Q: The target is an ankyrin repeat domain-containing protein from Gammaproteobacteria.

Target sequence: MADRHPPPPGSPSAELIHACVEGSLFGALQALRQGANPNAWRLNEGPALHSALAWPRIVEALLQAGAHPQERNHWCERPLEKLAADYQLSDDADERSRLEQTALLLLRLGGNPHRGSPFWNTPSLKAAMPHVVATVEAEQRAVHLEHAWAARGSVSAKRARL

Starting minibinder: SVKRFIKRLRSLLDDALDKSPGSEKVLDTALKIGLAVGELQVANPSATLSDLKAVVRAEVEAAKANADDDDSDDTEDVLSLLAKVEEFIA

A model of the two together, with the target as the first chain:
């Protein structure tokens, strides 16, 4: 269960959130090494993951450390819903490219691309970056096809032995 | 620009929530302002900055009327938030 109260100032968890807000990969990795909670919460920004969305390497570090990829913040936004909003509000091409990289990571973990921010009513990730969503959907369909062929091949091999 | 207005308004509301942790009235006020902006964007995707400011202003005035009739401990925090929002949309 996510702890929604802010961590004590100076603690590793507080430093982790600060690094996520600033985009400091080094700071985030140091905080995690010192035992920071990857699900630490800051009231005005929500979980650390929501603050790190523009920084795919920090997002990856948080996820590897056990961050919940579908936790809602105080605006009831899941990470992909906030990401979609951040993307549409950004005019910086480098930031948009980084947000696309983060979107791939979260979609591959089962994030839902069909909803936008509930209170800000921004377009969904599918509406905002349909090319990224299509890429992951194609990957998932290919995996389903491989499993279907493997199951049929297994049944066929069993029959052939008989 | 509309994008910058929304980004800054959200930041302002988040800061107020941080300054008044656990206040249901500050949270409710912030959420109502955010929802009003979101509903305008659904109803009129071409809404201008002036349209957005007008919707926020209407919510501020409604919240002030409720705060004036309310003697709870949260009232000063709500009025502080509303003053900052008013300055922002001026």
């Amino acid at each position: 269960m996510a702890d929604r109260h802010p961590p004590p100032p100076g603690s590793p968890s507080a430093e982790l959130i600060h690094a996520c807000v600033e985009g400091s990969l080094f700071g985030a990795l140091q905080a995690l090494r010192q035992g920071a909670n990857p699900n630490a919460w800051r009231l005005n920004e929500g979980p650390a993951l929501h603050s790190a969305l523009a920084w795919p390497r920090i997002v990856e570090a948080l996820l590897q450390a056990g961050a919940h990829p579908q936790e809602r913040n105080h605006w009831c936004e899941r990470p992909l819903e906030k990401l979609a909003a951040d993307y549409q509000l950004s005019d910086d091409a480098d930031e948009r490219s980084r947000l696309e990289q983060t979107a791939l990571l979260l979609l591959r973990l089962g994030g839902n691309p069909h909803r936008g921010s509930p209170f800000w009513n921004t377009p969904s990730l599918k509406a905002a970056m349909p090319h990224v969503v299509a890429t992951v959907e194609a990957e998932q369909r290919a995996v389903h096809l491989e499993h279907a062929w493997a199951a049929r091949g297994s049944v066929s091999a069993k029959r052939a032995r008989l | 620009s509309v994008k910058r207005f929304i980004k800054r308004l959200r930041s302002l509301l988040d800061d107020a929530l941080d300054k008044s942790p656990g206040s249901e009235k500050v949270l409710d006020t912030a959420l109502k302002i955010g929802l009003a902006v979101g509903e305008l964007q659904v109803a009129n995707p071409s809404a201008t900055l002036s349209d957005l400011k007008a919707v926020v202003r209407a919510e501020v005035e409604a919240a002030k009327a409720n705060a004036d009739d309310d003697d709870s401990d949260d009232t000063e925090d709500v009025l502080s938030l509303l003053a900052k929002v008013e300055e922002f949309i001026a």

A: All structures and binding effects here are predicted rather than measured.

Q: Should the binder replacements R10E, L17H and Q41M go into affinity maturation?

A: No; they seem to undermine predicted binding. They alter helix 1, the following loop and helix 2, respectively. Neither version docks confidently, so contacts cannot explain the loss.

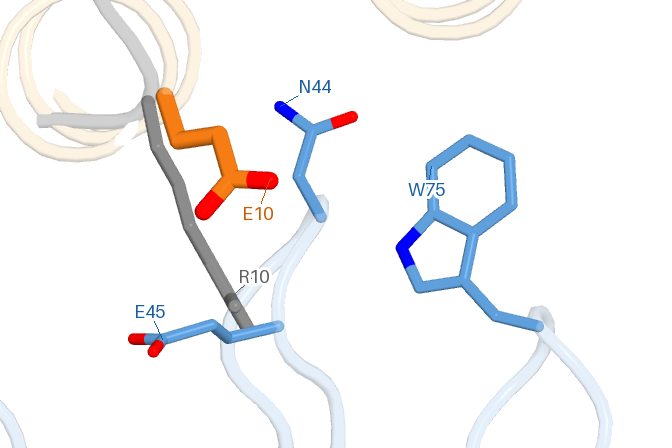
R10E near target N44, E45 and W75, with the old binder overlaid on the new pose; old side chains are gray, new ones orange and target residues blue. Throughout, dashed lines are the polar contacts of just the one model drawn; only those that persist from model to model count as bonds in the text.

Q: Would L9W with L31T help or hurt the interaction?

A: Hurt, by prediction. Helix 1 gains a bulky ring and helix 2 a small polar group, but the binder's placement remains uncertain.

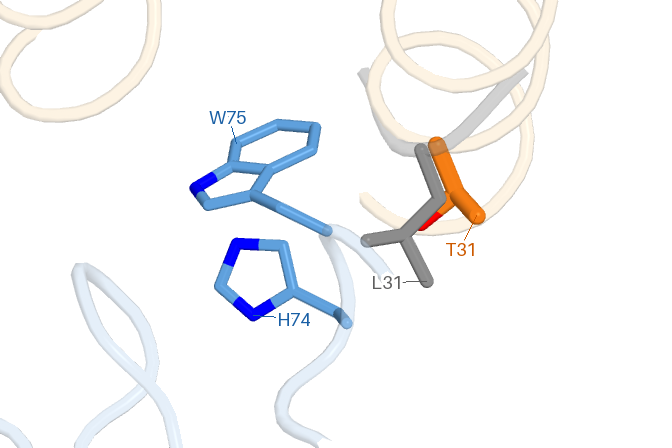
L31T near target H74 and W75, old binder overlaid.

Q: Which binds more tightly, the A30I, L31I variant or the parent sequence?

A: The parent is expected to. Adjacent beta-branched residues might strain helix 2, though there is no reliable complex to judge from.

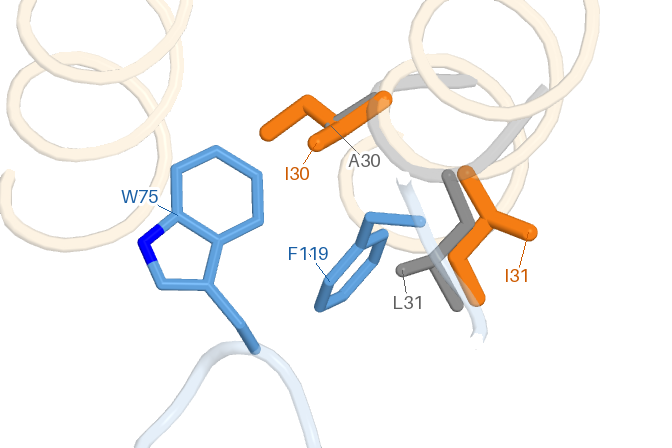
L31I and A30I near target W75 and F119, old binder overlaid.

Q: What is your best estimate for R10N, D14I and L31V: stronger, weaker or preserved binding?

A: Weaker, by this estimate. Helix 1 loses charged side chains and helix 2 some bulk, with no dependable pose to show why that matters.

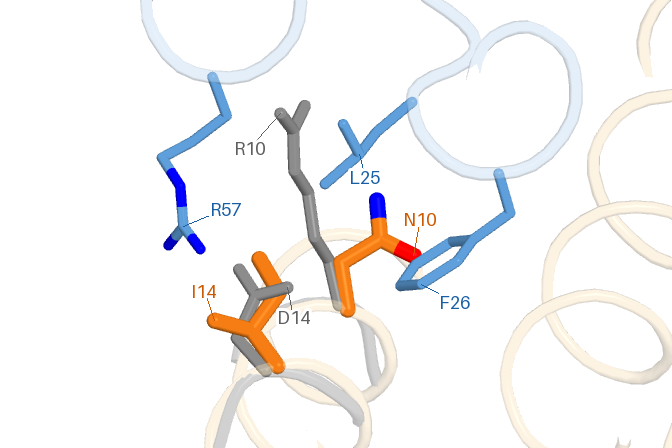
D14I and R10N near target L25, F26 and R57, old binder overlaid.

Q: Should K3L and R10M be taken forward?

A: No; computed binding falls. Both make positive positions in helix 1 hydrophobic, and docking stays unresolved.

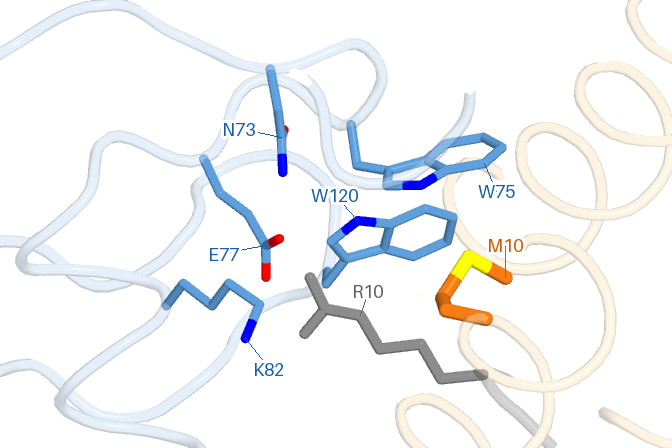
R10M near target N73, W75, E77, K82 and W120.

Q: Do K3Y and G34Q help or hurt?

A: They are predicted to hurt. Helix 1 gains an aromatic ring and helix 2 an amide, again without a trustworthy pose. The starting design remains the parent.

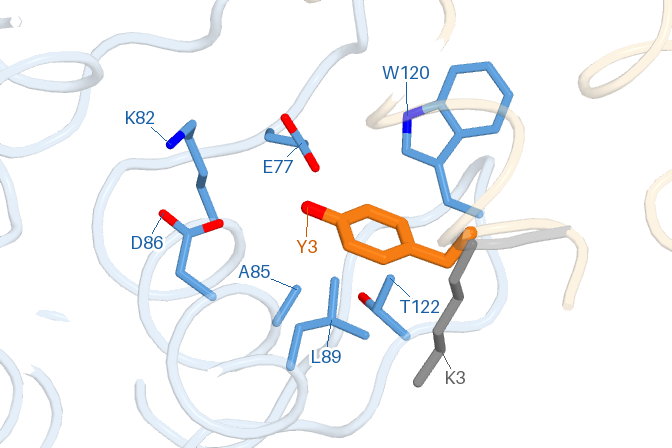
K3Y near target E77, K82, A85, D86, L89, W120 and T122, old binder overlaid.

Q: Compare the L17I, V42A variant with the parent: which binds more tightly?

A: The variant, by a large predicted margin, and it becomes the parent sequence. A confident complex emerges, with loop residue I17 resting against target L43 and A42 in helix 2 grazing target N121. Isoleucine's branching may fit the leucine better, or alanine may relieve crowding; their contributions cannot be separated.

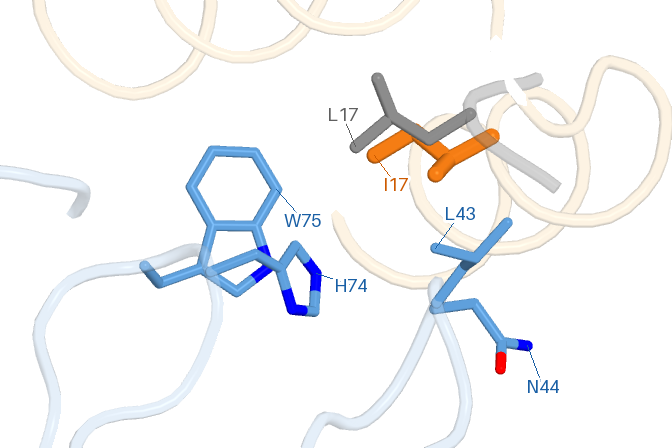
L17I near target L43, N44, H74 and W75.

Q: Would you estimate that L9T, L13I and D18P strengthen, weaken or preserve binding?

A: Strengthen, by this estimate, so all three carry forward. In helix 1, position 9 still meets target W120, and position 13 target W75 and W120. D18 lay against target N44, whereas P18 only brushes L43 and N44.

Binder I17 replaces D14 against target N44, and binder K7 reaches target L89, although binder K19 comes near the like-charged target R42. Proline may stiffen the loop usefully, but no replacement is tested alone.

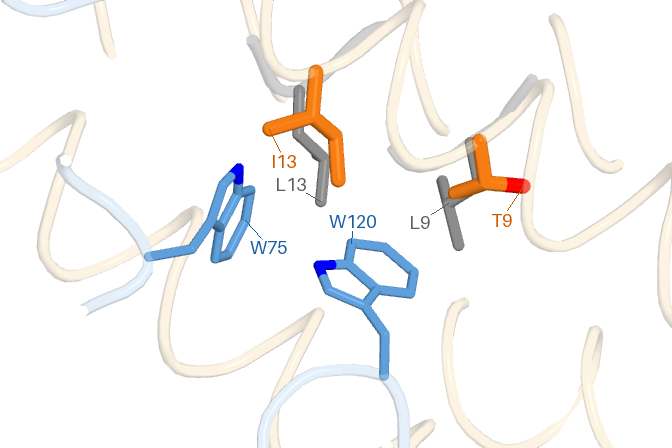
L13I and L9T near target W75 and W120.

Q: Do L27T and A30R belong in the maturation round?

A: No; they seem to undermine predicted binding badly. In helix 2, L27 leans on target H74, while T27 has no lasting partner. A30 only skims target W75; R30 lies against it and target N44, hydrogen-bonding to the latter. Binder D15 gains a salt bridge to target R42, and binder K7 leaves target L89. The new polar contacts apparently cannot replace the lost packing.

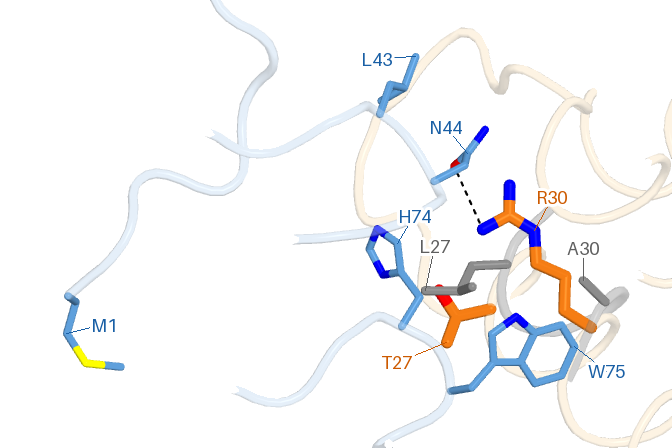
A30R and L27T near target M1, L43, N44, H74 and W75.

Q: Would I17Q, A30L and V37A help or hurt?

A: Hurt greatly, in the prediction, and the docking becomes unreliable. Glutamine makes the loop's contact with target L43 and N44 polar. In helix 2, leucine adds bulk beside target W75, and alanine trims the valine touching target W120. Any of these could spoil the fit.

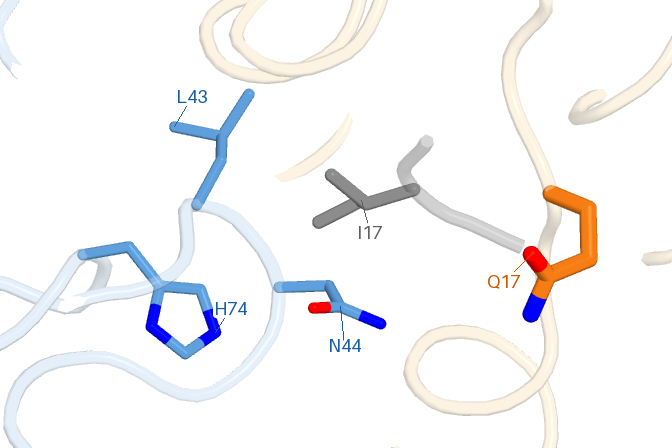
I17Q near target L43, N44 and H74, overlaid on the parent's pose.

Q: Which holds the target more tightly, the T9L, D74E variant or the parent?

A: The variant is predicted to, and it becomes the parent. The restored L9 meets target W120 as threonine did, but leucine plausibly suits both the helix and the indole ring better. Binder position 74, in helix 4, makes no consistent contact either way, though an indirect effect is possible. Elsewhere, binder S20, P21 and L27 pick up target P6, W41 and L43, respectively.

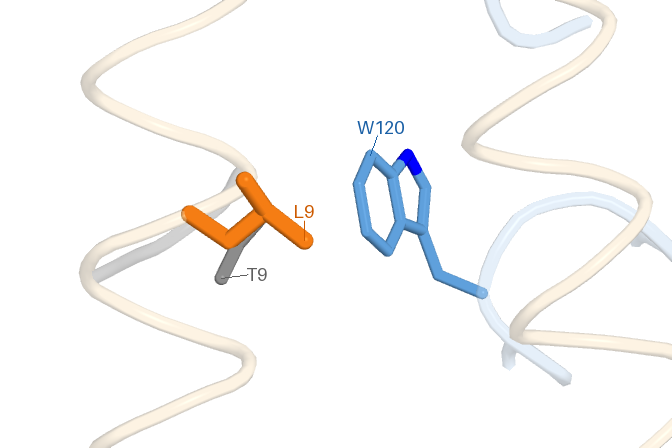
T9L near target W120.

Q: What is your estimate for I6V, R10W and K19R?

A: Much weaker binding, by this estimate, with no credible pose. I6 only grazes target W120, but R10 lies against target W75 and W120 and forms a salt bridge with E77, which tryptophan cannot do. That is a likely cost. K19R keeps its charge, yet could disturb a position that touches target R42 and hydrogen-bonds to L43, backbone to backbone.

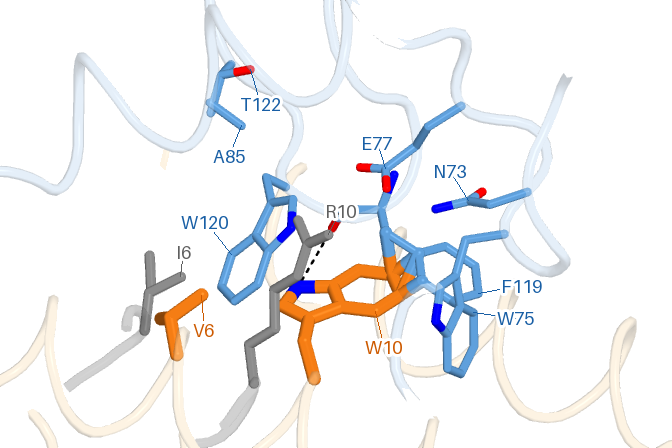
R10W and I6V near target N73, W75, E77, A85, F119, W120 and T122.

Q: Should I6K and K19E go into maturation?

A: Optional; predicted binding seems unaffected, and the parent stays. K6 sits against target W120 more fully than isoleucine and hydrogen-bonds to its backbone. E19 keeps lysine's contacts with target R42 and L43, suggesting that charge there is secondary. Binder D14 loses its packing with target W75, and binder L27 with target L43, perhaps offsetting any gain.

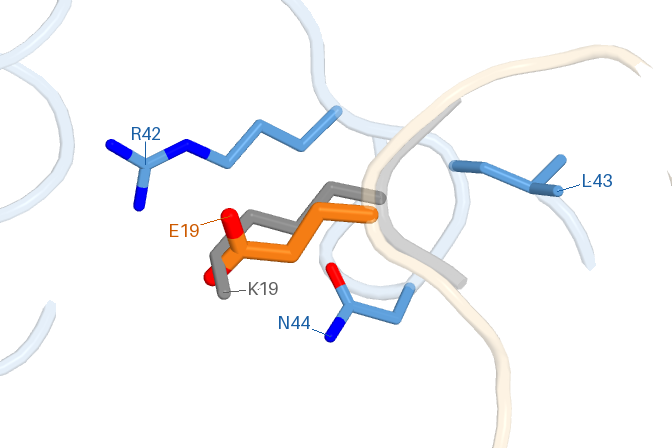
K19E near target R42, L43 and N44.

Q: Would P21D with V37A help or hurt?

A: Hurt severely, as modelled, leaving the placement uncertain. Loop residue P21 rests on target W41 and V37 on target W120. A carboxylate and a methyl group are probably poorer partners for those rings. V37A has now featured in two large losses, though never alone.

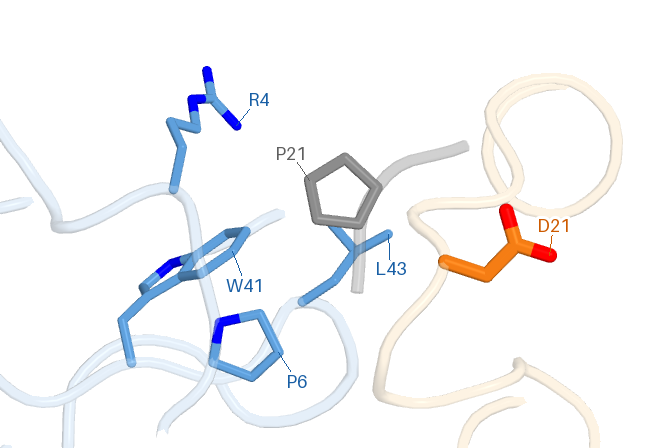
P21D near target R4, P6, W41 and L43, overlaid on the parent's pose.

Q: Compare P21G, G34N and L35F with the parent: which binds better?

A: The parent, by a wide computed margin; the variant has no reliable docking. Glycine removes the ring that meets target W41. In helix 2, G34 makes a backbone-to-backbone hydrogen bond with target W120, and L35 nestles against target P118 and F119. Larger side chains may obstruct this close approach.

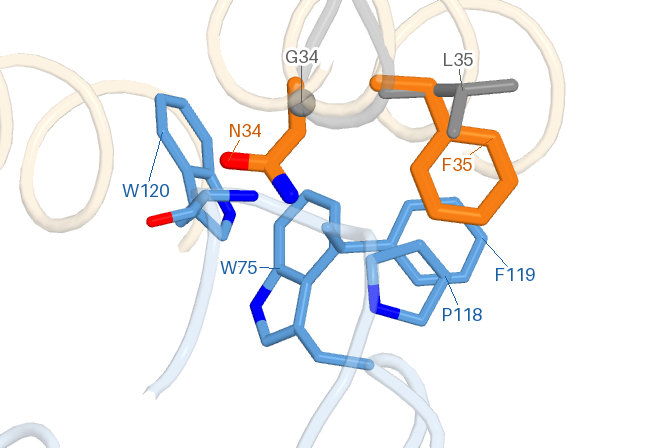
G34N and L35F near target W75, P118, F119 and W120, overlaid on the parent's pose.

Q: By your estimate, do I13L, I17T and P18V strengthen, weaken or preserve binding?

A: They weaken it greatly, by this estimate. L13 still meets target W75 and W120, and V18 makes fuller contact than proline, with target L43, N44 and E45. However, T17 merely brushes target H74, giving up isoleucine's packing on L43 and N44 and the backbone hydrogen bond to N44. Binder K19 and S20 also lose their partners, suggesting that the loop slips out of place.

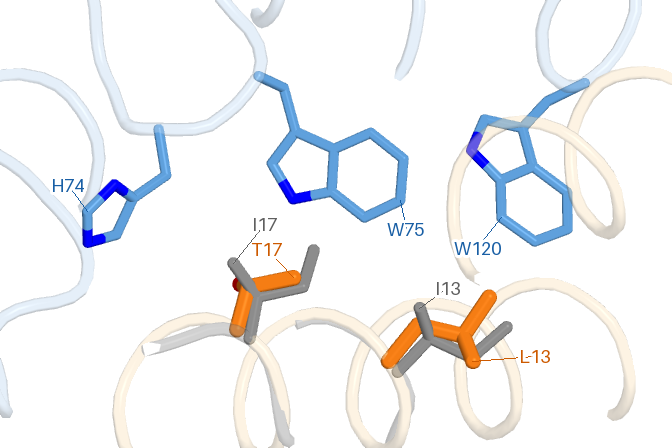
I17T and I13L near target H74, W75 and W120, old binder overlaid.

Q: Should K19D and L27A be taken forward?

A: No; they seem to undercut predicted binding sharply. D19 gains a salt bridge to target R42 but loses the backbone bond to L43. A27 no longer reaches target L43 or H74. Binder I13, S20 and P21 also let go of target W120, P6 and W41, respectively. As with L27T, shortening the leucine accompanies a large loss despite a new salt bridge.

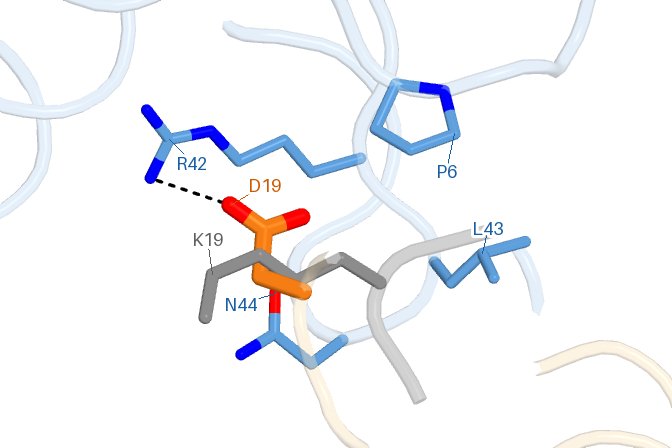
K19D near target P6, R42, L43 and N44.

Q: Would K19Q, G34W and V37F help or hurt?

A: Hurt substantially, by prediction, and no convincing pose remains. Since position 19 can keep its contacts as glutamate, glutamine is the less likely cause. Large rings at 34 and 37 probably crowd target W120, where glycine and valine fit closely.

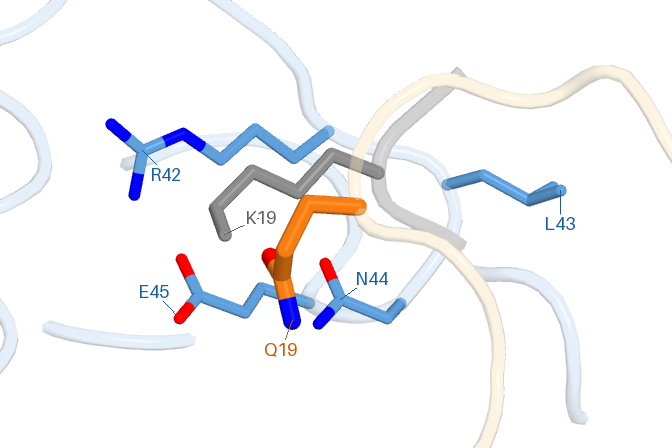
K19Q near target R42, L43, N44 and E45, overlaid on the parent's pose.

Q: Which design is best overall?

A: The one carrying L13I, L17I, D18P, V42A and D74E, with L9 restored. It has a confident modelled interface and far better predicted binding than the start.

Final sequence: SVKRFIKRLRSLIDDAIPKSPGSEKVLDTALKIGLAVGELQAANPSATLSDLKAVVRAEVEAAKANADDDDSDETEDVLSLLAKVEEFIA

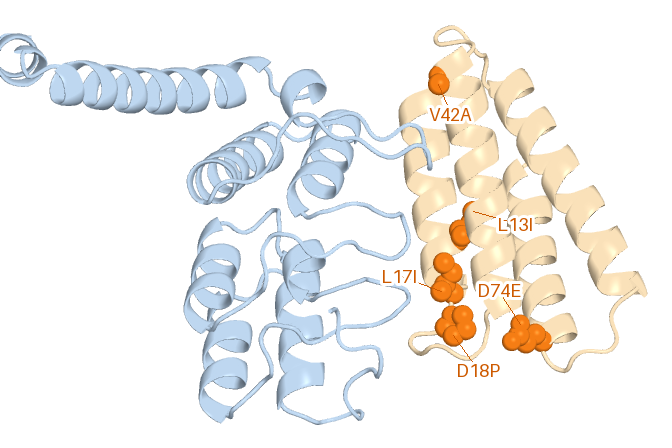
The final complex, with the target pale blue, the binder pale orange and side chains that differ from the start as orange spheres.

Q: What does this target want from a binder?

A: The predictions favor aliphatic side chains around target W75, P118, F119 and W120, supplied by binder L9, I13, L31, L35 and V37. Glycine at binder position 34 appears to leave room for the backbone bond to W120. Polar support comes from binder R10, paired with target E77, and binder D14, hydrogen-bonded to target H74 and W75.

Along target W41 to N44, they favor isoleucine at binder position 17, proline at 21, leucine at 27 and an intact backbone bond at 19, where either charge can be accommodated.

They argue against bulk at 34, resizing 37, small or polar residues at 17 and 27, removing R10 or P21, and trading packing for salt bridges. Because the replacements come in groups, each of these preferences remains an inference.